Mutations in a minibinder against a cellulose biosynthesis protein

A tyrosine on a strand of the target, a cellulose biosynthesis protein from Enterobacterales, lay in the site covered by an 87-residue minibinder. All structures and binding changes described here came from computational prediction, and none was measured.

Target sequence: MNKYDSDILQLPFESGWQDLTQLLFSQILNDNDAQTAQEKLRNIGKDIALRYPLPDGENIKSFESHINHVLTLFKWGFVTISPARSELLLVHCAWPHFTQHQDDAQWRLASAGVLEGLYEAWLTHQGGNIEMQVHGQSTDAKDVFIFRYAHNTLVE

Starting binder: MKRKYKSPEEAVEAYLEAEDGSFPLINLKGFKKEATEFLSILVERLKEIAGDDEEEREEYASYVEFYGYRFGLDPEEVEEFLEELLS

The binder's third helix lay over the target's Tyr149 and the nearby Pro83 to Leu88 stretch. A binder loop ran along the target's Glu58 to Ile60 and reached its His125 and Gln126. Each candidate carried one mutation in the binder and was compared with the best design so far.

(1) S62H replaced a serine in the binder's third helix that rested against the target's Arg85. The prediction flagged a gain in affinity. His62 kept that contact and formed hydrogen bonds with the target's Arg85 and Ser86, although the binder's Tyr63 lost touch with the target's Pro83. The longer side chain, able to donate and accept hydrogen bonds, probably reached this polar loop more easily. S62H was carried forward.

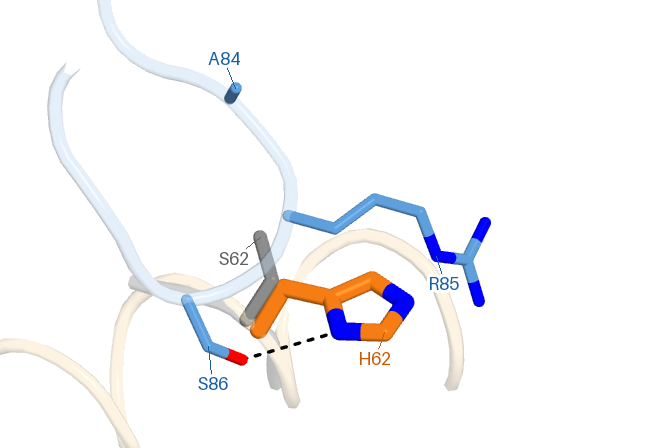
S62H near the target's Ala84, Arg85 and Ser86, with the old side chain in gray, the new one in orange and target residues in blue. Each close-up shows one of several predicted models, with close polar atoms joined by dashes; the text goes by what most predictions agree on, which may be fewer bonds.

(2) F71L changed a phenylalanine in the same helix that only grazed the target's Asn129. The model judged the variant inconsequential for binding. Leu71 made no lasting target contact. The binder's Arg70 traded its hydrogen bond to the backbone of the target's Gln126 for contact with Met132, and the binder loop lost some packing. Position 71 appeared peripheral, and phenylalanine stayed.

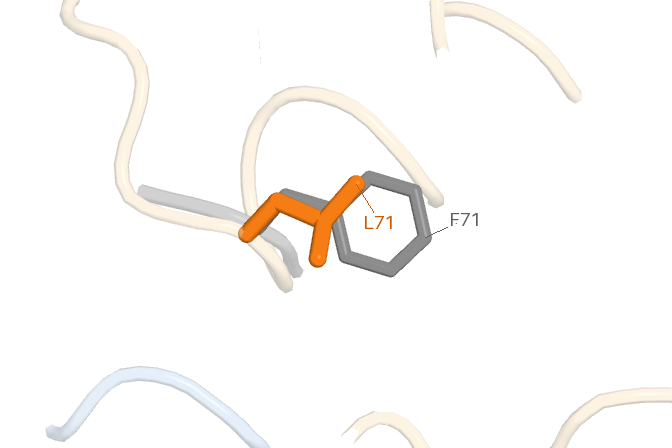
F71L, with no target residue close enough to be drawn.

(3) G21R placed arginine at a loop glycine that lay at the fringe of the target's Lys61. Predicted binding was greatly diminished, and the mutation was dropped. The complex could not be modelled reliably, so no contacts explained the loss. The loop may have needed glycine's backbone freedom, or the added positive charge may have been unwelcome near the lysine.

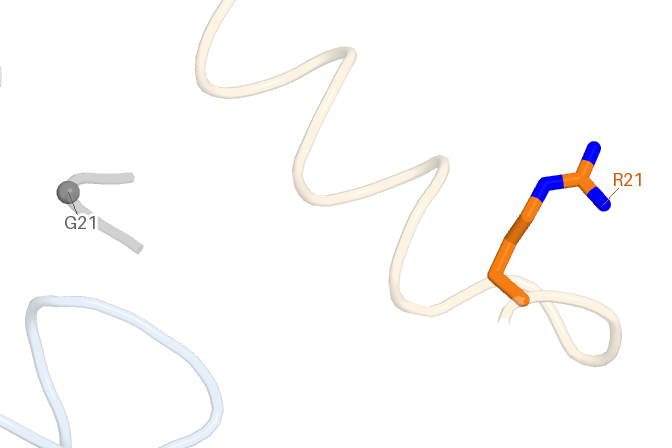
G21R laid onto the earlier design's pose, with no target residue close enough to be drawn.

(4) F66I altered a third-helix phenylalanine nestled among the target's Ser86, Glu87, Leu88, Met132 and Tyr149. The change seemed to hurt badly in the model, and it was not kept. No dependable binding arrangement emerged. Isoleucine is hydrophobic but shorter and branched near the backbone, so it probably could not fill the space occupied by a flat aromatic ring.

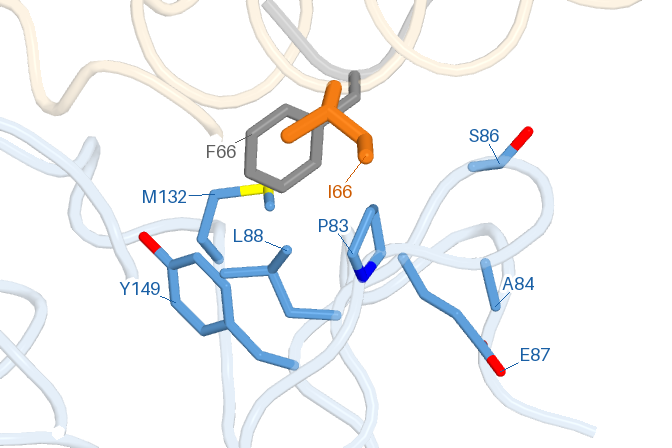
F66I with the target's Pro83, Ser86, Glu87, Leu88, Met132 and Tyr149.

(5) F66Q put glutamine in place of the same ring, in the pocket lined by the target's Leu88, Met132 and Tyr149. The mutation was a major setback for predicted binding and was discarded. The binder's placement was again uncertain. A flexible side chain with a polar tip was presumably a poor match for these largely nonpolar walls.

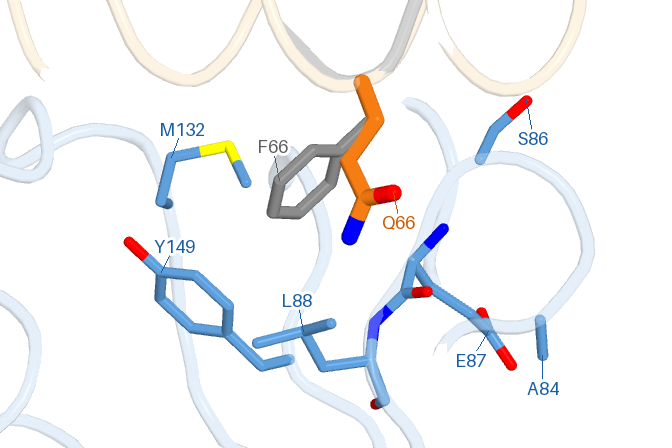
F66Q laid onto the earlier design's pose, near the target's Leu88, Met132 and Tyr149.

(6) S22N exchanged a loop serine that leaned on the target's Asn59. Its computed effect was to boost binding. Asn22 retained that contact, reached the target's Lys61 and formed hydrogen bonds to the backbone of Ile60 and Lys61. The binder's Asn27 also gained contact with the target's Gly127. The amide likely anchored the loop by satisfying exposed backbone groups at the start of a target helix. S22N joined S62H in the best design so far.

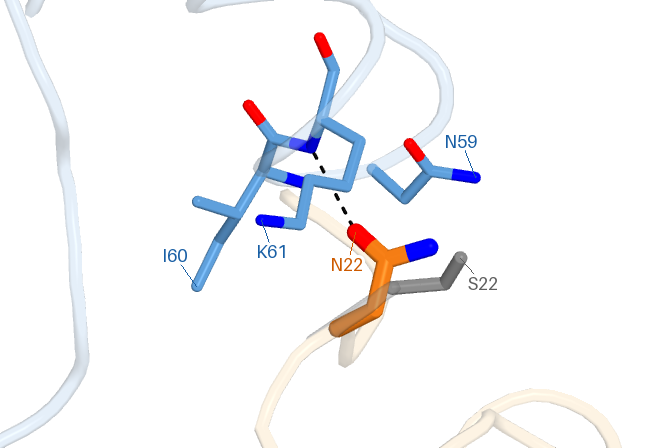
S22N with the target's Asn59, Ile60 and Lys61.

(7) F66N substituted asparagine for the phenylalanine that spanned the target's Ser86 to Leu88, Met132 and Tyr149. The prediction flagged a large loss of affinity, with no trustworthy structure for the complex. Being both short and polar, asparagine probably left much of the pocket empty. Phe66 was retained.

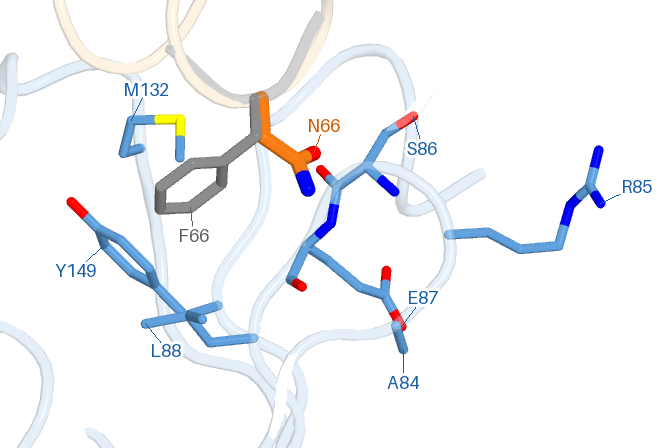
F66N laid onto the earlier design's pose, near the target's Ser86, Leu88, Met132 and Tyr149.

(8) Y69K replaced a third-helix tyrosine lying against the target's His151. The model judged the variant detrimental to binding, and it was set aside. Lys69 still touched that histidine, but the binder's His62 and Glu65 both lost their hydrogen bonds to the target's Ser86. The rigid ring may have steadied the helix on the target better than a flexible chain could.

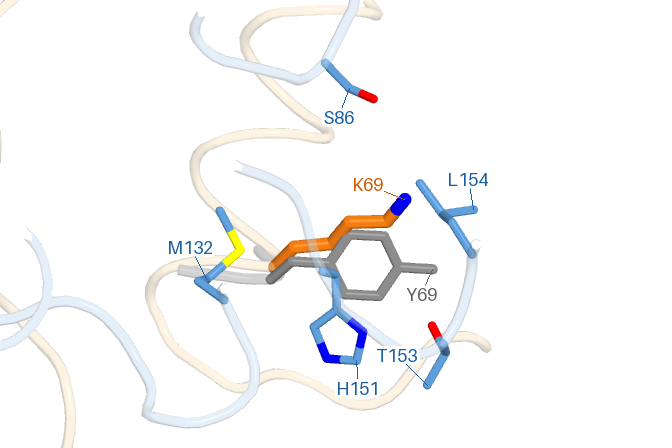
Y69K with the target's Ser86, Met132, His151, Thr153 and Leu154.

(9) F23Y added a hydroxyl to a loop phenylalanine that contacted the target's Ile60 and Pro83 and shared a backbone hydrogen bond with Ile60. Predicted binding was preserved. Tyr23 kept the backbone bond and the proline contact, but no longer packed against the isoleucine. The hydroxyl found no hydrogen-bond partner on the target and apparently added nothing, so Phe23 remained.

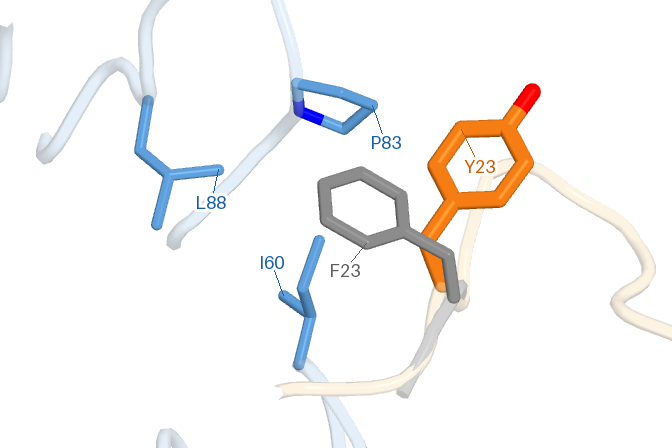
F23Y with the target's Ile60, Pro83 and Leu88.

(10) Y69D introduced aspartate where the binder's tyrosine met the target's His151. The change seemed to hurt predicted binding severely and was rejected. The model could not settle on a bound structure. Aspartate lacks both the ring and lysine's long hydrocarbon stem, and it is a poor helix former, which might explain why it fared worse than lysine.

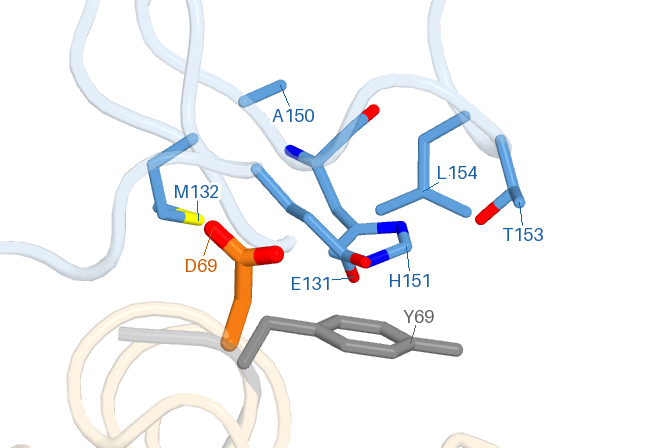
Y69D laid onto the earlier design's pose, near the target's Glu131, Met132, His151 and Leu154.

(11) R70W changed a third-helix arginine that touched the target's Gly128 and hydrogen-bonded to Tyr149 and the Gln126 backbone, while its own backbone bonded to that of Asn129. The mutation was a large improvement for predicted binding. Trp70 kept only the backbone bond to Asn129 but lay against the target's Gln126, Gly127, Gly128 and Tyr149. The binder's Asn27 gained contact with the target's Gln126, and its Lys29 touched Thr124 and bonded to that residue's backbone. Glycines leave the main chain exposed, and covering this surface with a broad ring probably outweighed the lost hydrogen bonds. R70W was carried forward.

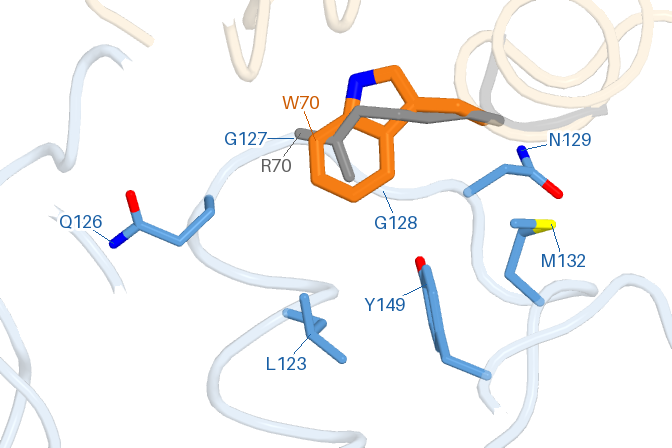
R70W with the target's Gln126, Gly127, Gly128, Asn129 and Tyr149.

(12) K2R altered a lysine near the binder's N terminus that had only marginal contact with the target's Asp56. Its computed effect was to leave binding much as it was. Arg2 met the aspartate and formed a salt bridge, but an ion pair at the edge of an interface competes with water and was probably worth little. The mutation was not adopted.

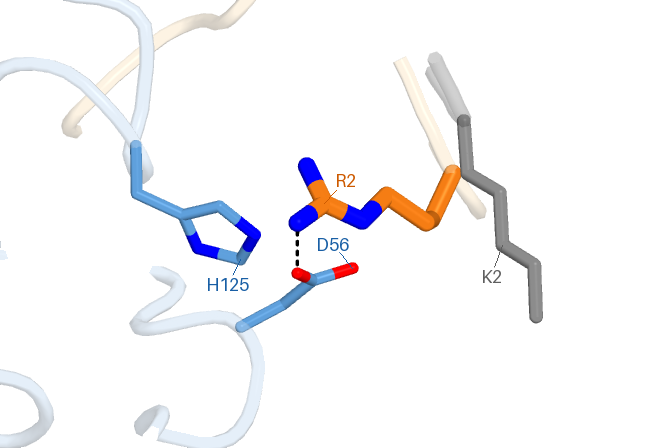
K2R with the target's Asp56 and His125.

(13) L25N replaced a loop leucine that sat against the target's Asn59, Ile60 and Phe63, with a backbone hydrogen bond to Glu58. The prediction flagged a loss of affinity. Asn25 kept that bond and added others to the backbone of the target's Gly57 and Gln126, but gave up the leucine's packing. The binder's Asn27 and Lys29 also lost contacts. Hydrogen bonds apparently could not replace hydrophobic burial here, and Leu25 stayed.

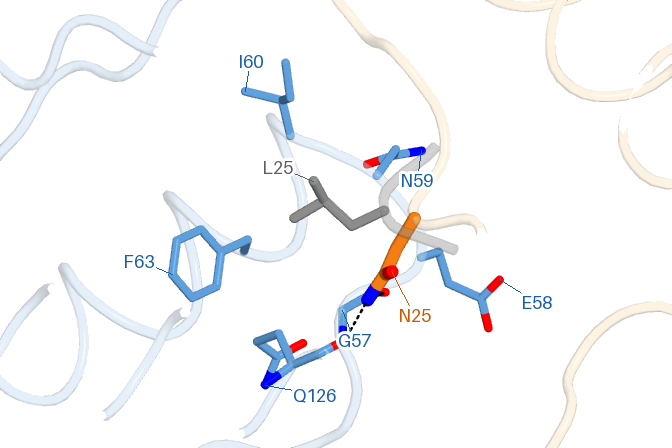
L25N with the target's Gly57, Glu58, Asn59, Ile60, Phe63 and Gln126.

(14) N22I exchanged the loop asparagine that touched the target's Asn59 and Lys61 and bonded to the backbone of Ile60 and Lys61. The model judged the variant detrimental to binding. Ile22 kept the packing but could not form those bonds. Farther along the loop, the binder's Asn27 and Lys29 lost interactions, while its Phe23 reached the target's Leu88. This supported the inference that asparagine helped through hydrogen bonding rather than size, and it was retained.

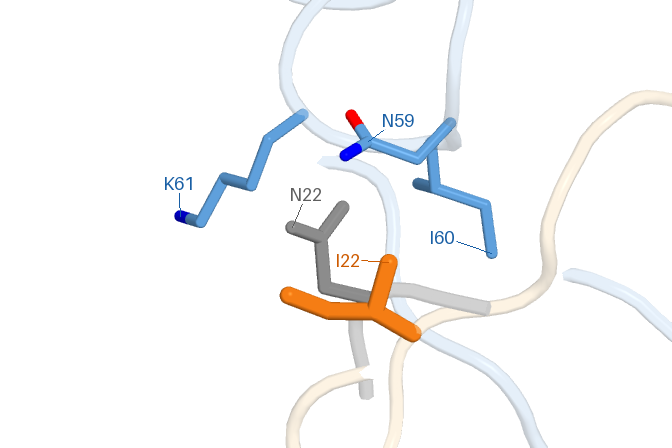
N22I with the target's Asn59, Ile60 and Lys61.

(15) F66W enlarged the ring seated among the target's Ser86, Glu87, Leu88, Met132 and Tyr149. Predicted binding was essentially preserved. Trp66 touched the same residues. The binder's Phe23 gained contact with the target's Leu88, while its His62 lost the hydrogen bond to Arg85. The pocket seemed to need an aromatic ring without rewarding a larger one, so Phe66 was kept.

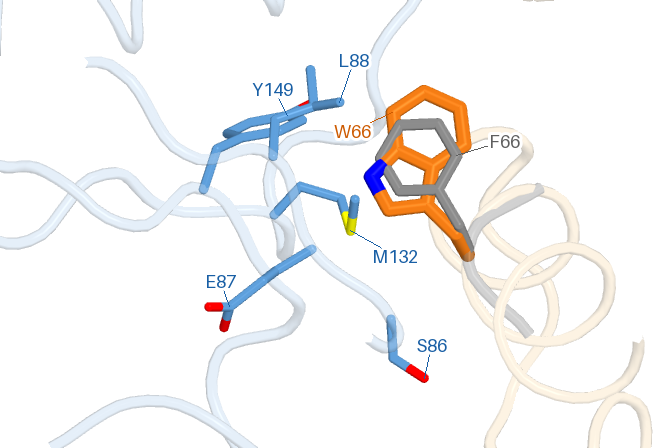
F66W with the target's Ser86, Glu87, Leu88, Met132 and Tyr149.

(16) E65D shortened a third-helix glutamate that touched and hydrogen-bonded to the target's Ser86. The change seemed to do little to predicted binding. Asp65 made the same interactions, suggesting that either carboxylate could reach the serine. Glu65 was left in place.

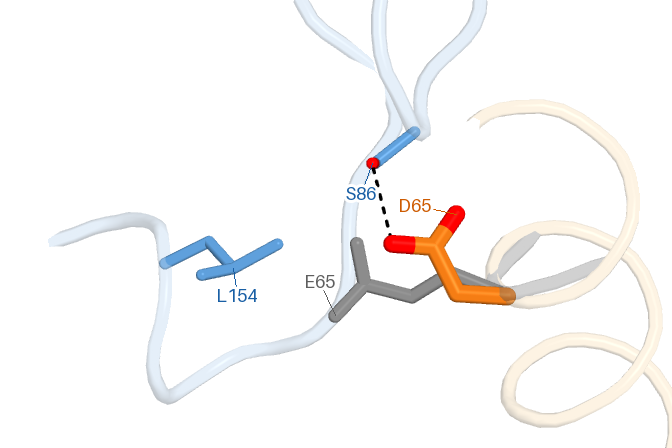
E65D with the target's Ser86 and Leu154.

The best design overall was S22N/S62H/R70W. It had a confidently modelled interface and was predicted to bind far better than the starting design.

Final binder: MKRKYKSPEEAVEAYLEAEDGNFPLINLKGFKKEATEFLSILVERLKEIAGDDEEEREEYAHYVEFYGYWFGLDPEEVEEFLEELLS

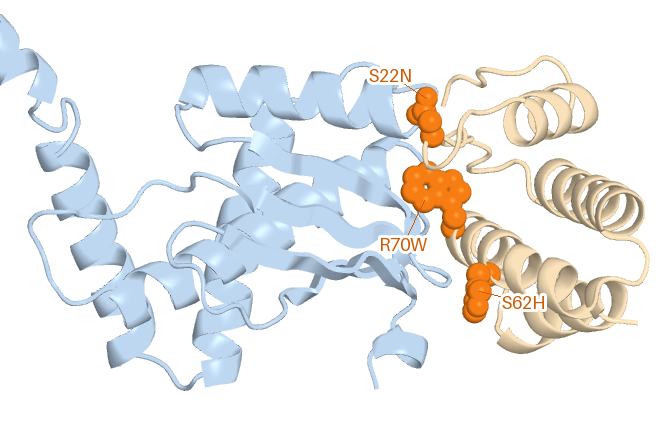
The final complex, with the target in pale blue, the binder in pale orange and the side chains that differ from the start as orange spheres.

Taken together, the predictions favored aromatic side chains along the binder's third helix: phenylalanine or tryptophan at 66 for the target's Leu88, Met132 and Tyr149, tyrosine at 69 against its His151, and tryptophan at 70 over its Gln126 to Gly128. They favored hydrogen bonding to the target's Arg85 and Ser86, through histidine at 62 and either acidic residue at 65. In the binder loop, they preferred asparagine at 22 for the exposed backbone of the target's Ile60 and Lys61, and leucine at 25 against its Ile60 and Phe63. Either phenylalanine or tyrosine served at 23, and changes at the peripheral positions 2 and 71 mattered little. The predictions argued against nonaromatic residues at 66, charged replacements at 69, arginine for the glycine at 21, and swapping the polar and hydrophobic roles of positions 22 and 25.